The target was an Activator of Hsp90 ATPase homologue 1/2-like C-terminal domain-containing protein. The site was a largely helical, acidic surface where a stretch near the start of the chain lies alongside the C-terminal helix.

Target sequence: MTTPNGGGPSTQVTVGIDAPQEEVYRAFLDPDAVATWLPPEGMDGHVHSFDPRESGEFRISFTYRDPRNDSPGGEGGKTADDTDTHRGRFVALVPHEKIVETIEFETTDQRFAGEMRVTVSLEETDEGTAVTYRCENIPEGIRPEDNEAGNRSSLRNLAELVE

Starting design, a three-helix minibinder of 92 residues: DFTDPEIRRRIREAIRRFARVERKFAALREFKRAQGSASPELEYLILRQIRRLFKIVAYLFRLAGDDPEAQRIAREYLRRALANLREYLRDQ

Backbone model:
Amino acid sequence: MTTPNGGGPSTQVTVGIDAPQEEVYRAFLDPDAVATWLPPEGMDGHVHSFDPRESGEFRISFTYRDPRNDSPGGEGGKTADDTDTHRGRFVALVPHEKIVETIEFETTDQRFAGEMRVTVSLEETDEGTAVTYRCENIPEGIRPEDNEAGNRSSLRNLAELVE
Amino acid sequence: DFTDPEIRRRIREAIRRFARVERKFAALREFKRAQGSASPELEYLILRQIRRLFKIVAYLFRLAGDDPEAQRIAREYLRRALANLREYLRDQ
Repeated sequence: MTTPNGGGPSTQVTVGIDAPQEEVYRAFLDPDAVATWLPPEGMDGHVHSFDPRESGEFRISFTYRDPRNDSPGGEGGKTADDTDTHRGRFVALVPHEKIVETIEFETTDQRFAGEMRVTVSLEETDEGTAVTYRCENIPEGIRPEDNEAGNRSSLRNLAELVE
Repeated sequence: DFTDPEIRRRIREAIRRFARVERKFAALREFKRAQGSASPELEYLILRQIRRLFKIVAYLFRLAGDDPEAQRIAREYLRRALANLREYLRDQ
């Protein structure tokens, strides 16, 4: 059984990063860092706005370098042929420990409609920081396994930037 | 914007990370030279350091925006990353 608008699946990825918890946390709230680490392989990131405080909003675009070769299935972006644009809001910011945000795609395609909830949890470990990235209410146009793989790829990019 | 203390702090942090990665890259290349060959796993680790150098450079350019001094710094580190890549390619 599914519910309309918002009954989508969820994913969760945990990655260990060999960096201090505070530095990892700051990289989630630094628009220049986010533009560098968040885009999936084959895409460039552009931050249009980014207000890293509770209730602050953000708007970010990912642009495929070659939408026929770089996008899944060769279909192009969710916003335009070469672009996925999303906007969102910071729901909760717990310094160094947790970030909760909501995200939606700028699209007229109902397959990508709806508001995702993203919860990032950080825990100190002997080797650095464990980062858990949880997405809920994933739009029907996105396969959960593709979302999970993209999230893992982004977190590996984060590790490469901050380690 | 180089006049922003937070941007300067982030640039300094990125530079420290670059130096760490550069040192690891050099150490892995020396290990390869001492062995006379490299397994696929060792080659992957070496190439990973190159990717990390260029990722840090990309971040430096984003921090720099249009600020000339920050741009100059980012270009300096780009030249260093390219030099490291050229050394690696020459060893092949």

All structures and effects on binding were computed, and none was measured. Each mutant was built on, and compared with, the best design so far, called the parent.

With R16K engineered into the binder, the target was predicted to find it an essentially unchanged partner. Neither arginine nor lysine at this helix 1 position kept a steady contact with the target. The binder's Arg62 stopped packing against target Thr36, at no evident cost, and the starting design remained the parent.

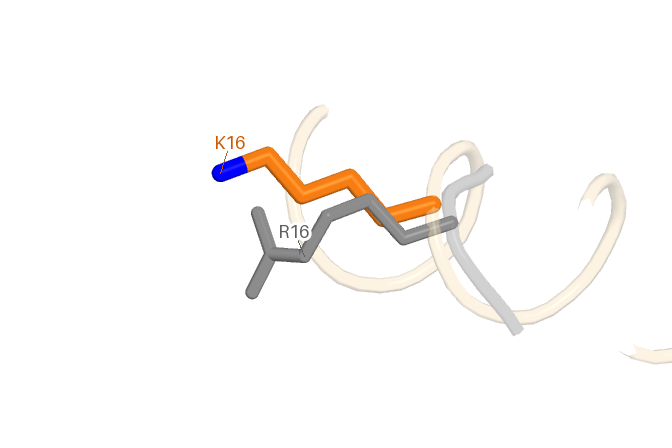
R16K, with the old side chain in gray and the new one in orange; target residues, otherwise blue, are too distant to appear. Here and below, any dashes link polar atoms that lie close in one sampled model; the text counts only contacts that most of the models share.

Carrying T3S, L45E and V57A, the binder formed a far weaker modelled interaction than the parent did. Its Thr3, in the N-terminal loop, and Leu45 and Val57, in helix 2, had no persistent target contacts, and the mutant could not be placed with confidence. Charging one hydrophobic position and shrinking another may have destabilized the bundle, though no single mutation could be blamed.

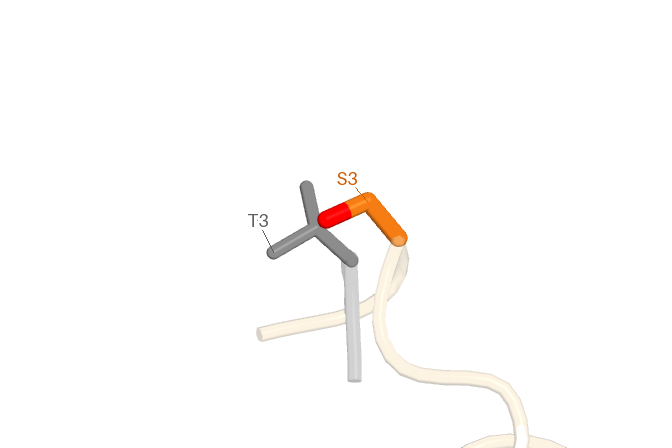
T3S, with no target residue near enough to show.

One would expect the T3S, R10K, A26E variant to bind more tightly than the parent. In helix 1, the binder's Lys10 lay against target Asp30 and formed a salt bridge with it, just as the arginine had. Binder positions 3 and 26 had no steady contacts before or after, so the interface did not explain the gain. All three mutations were carried forward.

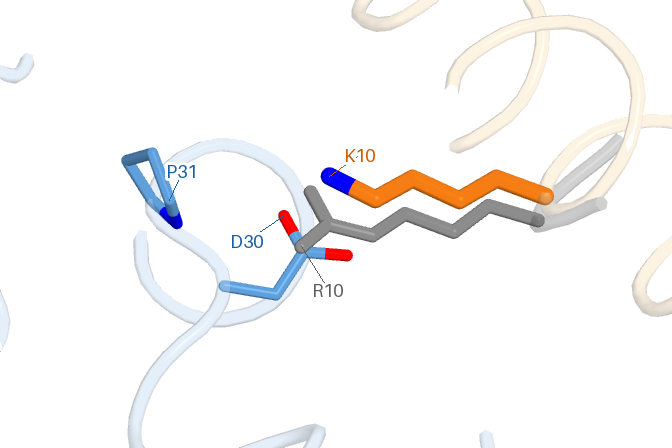
R10K beside target Asp30 and Pro31.

Once K55T was introduced, the target was predicted to find the binder a looser partner. From helix 2, Lys55 had stretched across target Asn157, Glu160 and Leu161, pairing its charge with Glu160. Threonine kept only the Leu161 contact, presumably being too short to span the patch and having no charge to offer. Lysine stayed.

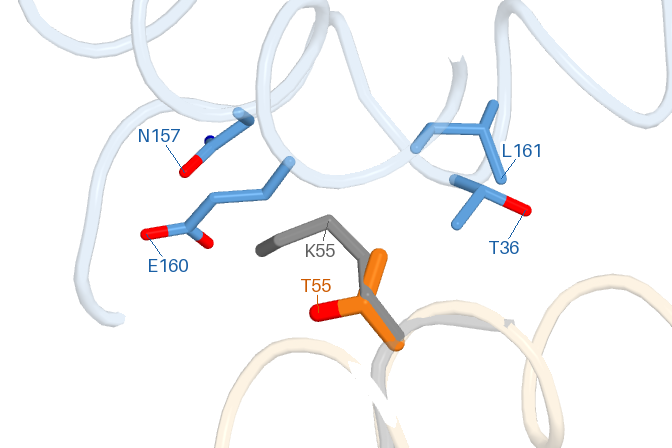
K55T with target Thr36, Asn157, Glu160 and Leu161.

With Y44K, N84A and E87R, the binder's computed interaction was weaker than the parent's. Position 44 in its helix 2 and positions 84 and 87 in helix 3 made no lasting target contact in either form, leaving the loss unexplained. Adding positive charge was evidently no guarantee of improvement against an acidic site, and the set was dropped.

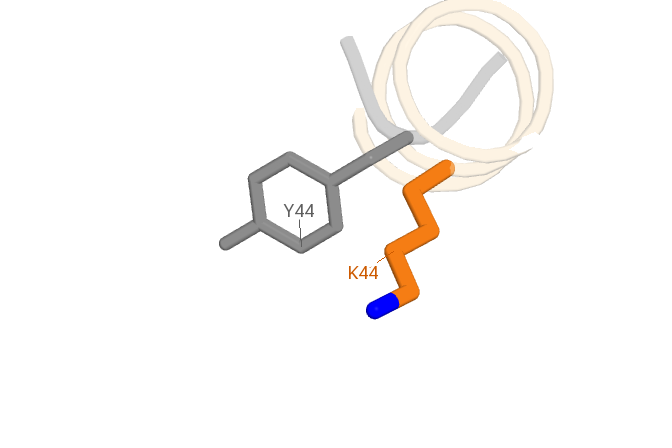
Y44K, with no target residue within drawing range.

The D1S variant was expected to bind more tightly than the parent. Neither aspartate nor serine at the binder's N-terminus engaged the target steadily. Removing a negative charge might have eased long-range repulsion, but no contact accounted for the result. This mutant became the parent.

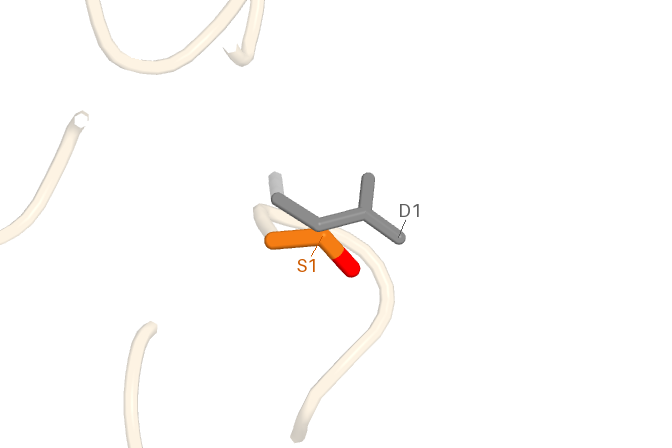
D1S, with no target residue close enough to appear.

With F31Q built in, the target was predicted to find the binder a tighter partner. This helix 1 position had no stable target contact with either side chain, and the only interface change was that the binder's Tyr59 no longer packed against target Asp30. A polar residue may have suited the helix's surroundings better than an aromatic ring, although the cause remained unclear. F31Q was kept.

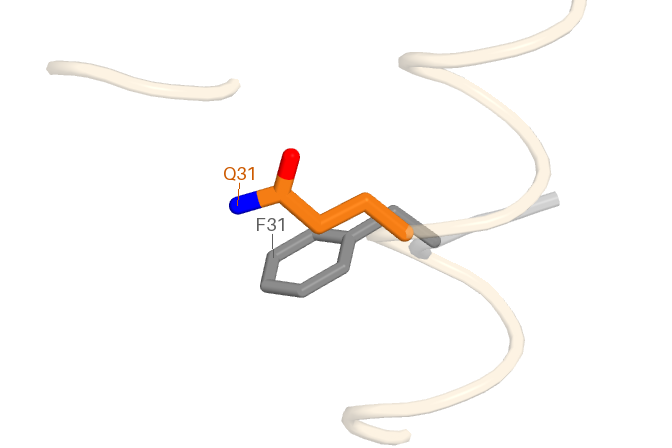
F31Q, with no target residue nearby to draw.

Bearing R20K, R51K and K55H, the binder formed a much weaker predicted interaction than the parent. In helix 1, Lys20 lost the arginine's hydrogen bond to the backbone of target Glu163. In helix 2, Lys51 retained the salt bridge to target Glu160 and also packed against it. The binder's His55 traded its Glu160 salt bridge for a hydrogen bond, and lost both the contact with target Leu161 and the hydrogen bond that lysine by then made to Asn157. Binder Tyr59 regained its packing on target Asp30. Reduced reach and charge around the target's C-terminus plausibly caused the loss, and the parent stood.

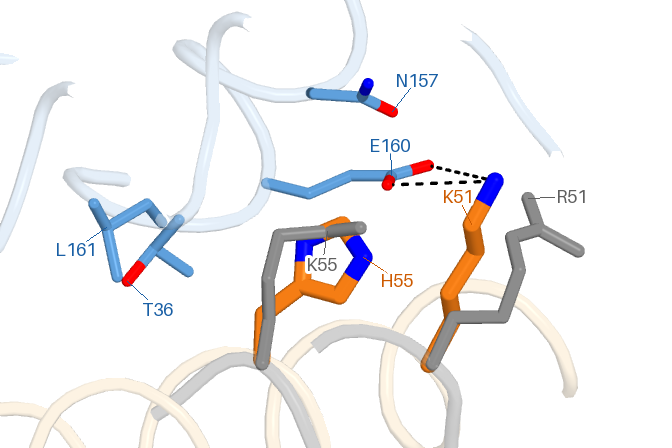
K55H and R51K with target Thr36, Asn157, Glu160 and Leu161.

One would expect the E13V, R17K, K55R variant to bind about as tightly as the parent. In helix 1, Val13 gave up the salt bridge to target Arg26. The binder's Lys17 preserved the bridge to target Glu23 and the packing against Val162, adding a hydrogen bond to that valine's backbone. Binder Arg55 kept the lysine's contacts, reached target Thr36, and hydrogen-bonded to the backbones of Thr36 and Asn157. Gains and losses may have cancelled; none of the mutations was retained.

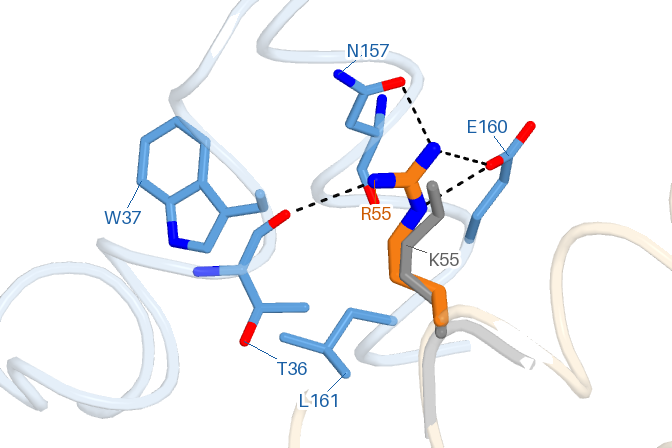
K55R among target Thr36, Trp37, Asn157, Glu160 and Leu161.

Given R51P, K55R and Y59S, the binder was predicted to be a far looser partner for the target. No reliable pose emerged, so only the parent's contacts offered clues. Proline removed the charge that paired with target Glu160 and probably distorted helix 2. Serine removed the binder's Tyr59 side chain, which had rested on target Asp32, Ala33 and Leu161 and hydrogen-bonded to Asp30. Both were likelier culprits than K55R, which the previous mutant had accommodated. The set was discarded.

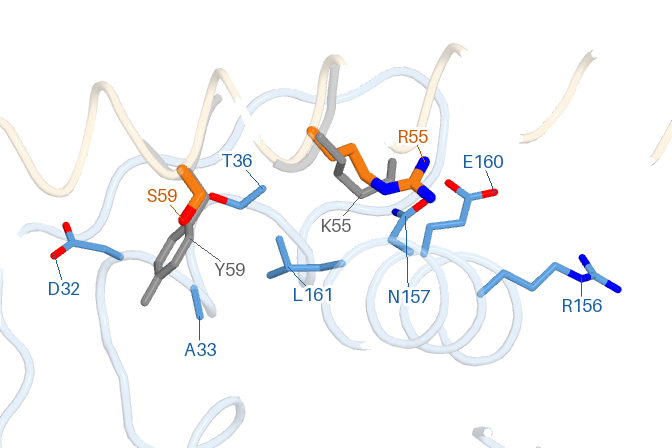
K55R and Y59S, laid onto the parent's pose, with target Asp32, Ala33, Thr36, Arg156, Asn157, Glu160 and Leu161.

Carrying K55A, the binder made a weaker modelled interaction than the parent. Alanine only grazed target Thr36 and Leu161, giving up the Glu160 salt bridge and the Asn157 hydrogen bond. New packing of the binder's Arg62 against target Thr36 apparently did not compensate. As with threonine, this suggested a need for length and positive charge, and lysine remained.

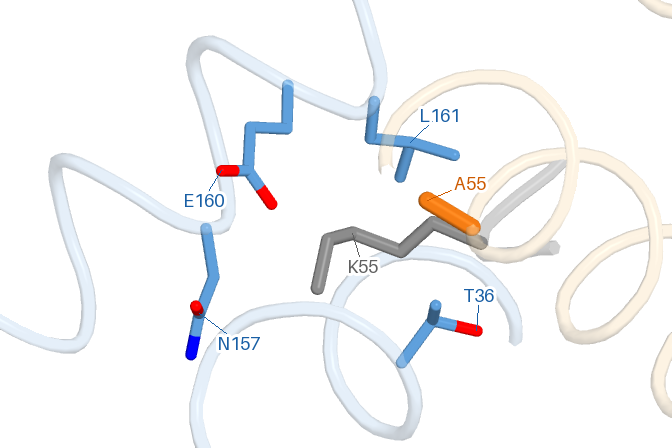
K55A facing target Thr36, Asn157, Glu160 and Leu161.

The R9W, K10N, R51K variant was expected to bind far more weakly than the parent. Its position on the target was too uncertain for contacts to be read. Tryptophan removed the like-charge encounter between binder Arg9 and target Arg26 but added considerable bulk, while asparagine could not reproduce the salt bridge from binder Lys10 to target Asp30. R51K shortened a partner of target Glu160. Any of these could have contributed, and none was kept.

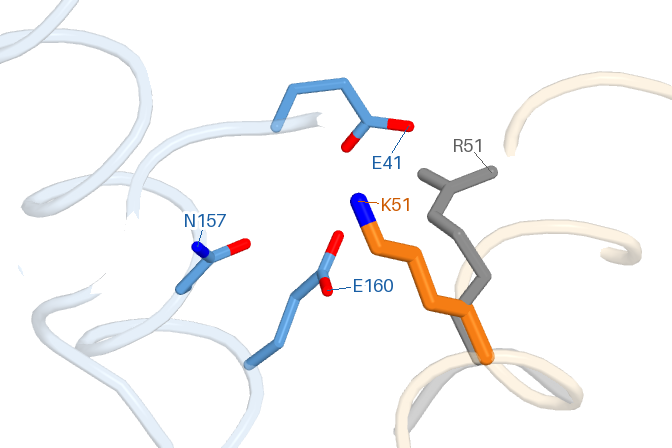
R51K, superposed on the parent's pose, with target Glu41, Asn157 and Glu160.

With D91E in place, the target was predicted to find the binder much the same partner. The mutation lengthened an acidic side chain at the end of helix 3, where neither version held a target contact. The parent was unchanged.

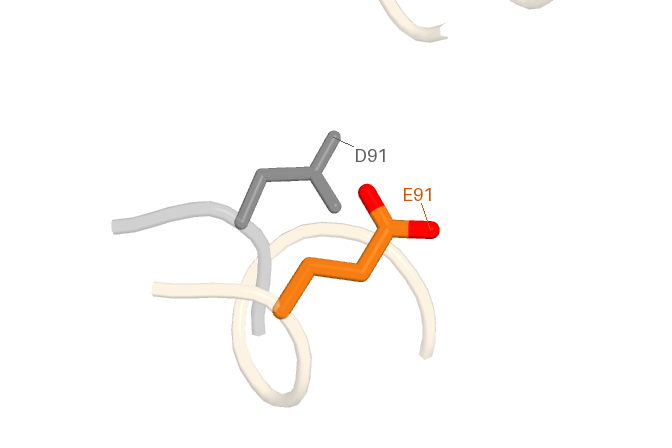
D91E, with no target residue close enough to draw.

Carrying S39T, the binder formed a computed interaction that roughly matched the parent's. In the loop between its first two helices, neither serine nor threonine touched the target consistently, so the extra methyl group seemed immaterial. Serine stayed.

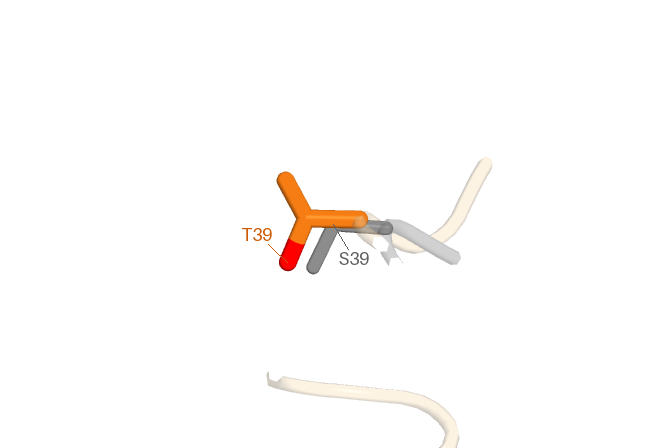
S39T, with the target too distant to be shown.

One would expect the variant with R51K alone to bind more weakly than the parent. Lysine maintained the salt bridge to target Glu160 and even added packing there, so no lost contact explained the decline. Arginine's broad guanidinium group may pair with that carboxylate in a better geometry. R51K might therefore have contributed to both earlier losses that included it, although those were larger. Arginine was retained.

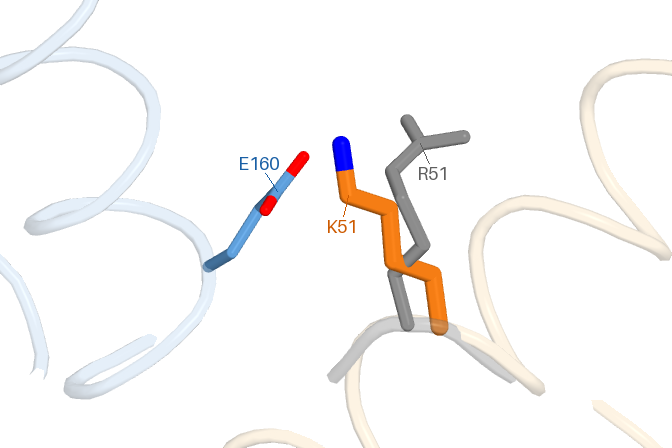
R51K next to target Glu160.

The best design overall carried D1S, T3S, R10K, A26E and F31Q. It was predicted to bind far better than the starting design, with a confidently modelled interface.

Final sequence: SFSDPEIRRKIREAIRRFARVERKFEALREQKRAQGSASPELEYLILRQIRRLFKIVAYLFRLAGDDPEAQRIAREYLRRALANLREYLRDQ

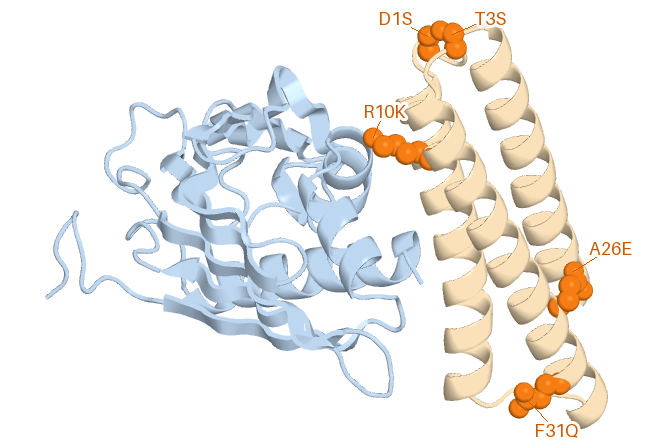
The final complex, with the target pale blue, the binder pale orange, and side chains that differ from the start as orange spheres.

Taken together, the predictions favored long, basic side chains on helix 2 facing the target's acidic C-terminus. The clearest evidence concerned the partners of target Glu160: arginine was preferred to lysine at binder position 51, and lysine to threonine or alanine at 55, where arginine appeared acceptable in one combination. The binder's Arg20, Arg48 and Arg52 engaged target Glu163, while its Tyr59, Arg62 and Leu63 supplied packing around target Asp32, the first two adding hydrogen bonds. On helix 1, Lys10, Glu13 and Arg17 complemented the charges of target Asp30, Arg26 and Glu23. These other positions were never mutated alone, so their roles rested mainly on the modelled contacts.

The gains came with this network largely intact, two of them from small or polar neutral residues at binder positions 1 and 31, outside the interface. The predictions thus favored preserving the charge pairs and the aromatic ring at 59, while avoiding shorter side chains at 51 and 55 and, more tentatively, proline or the loss of hydrophobic residues in helix 2.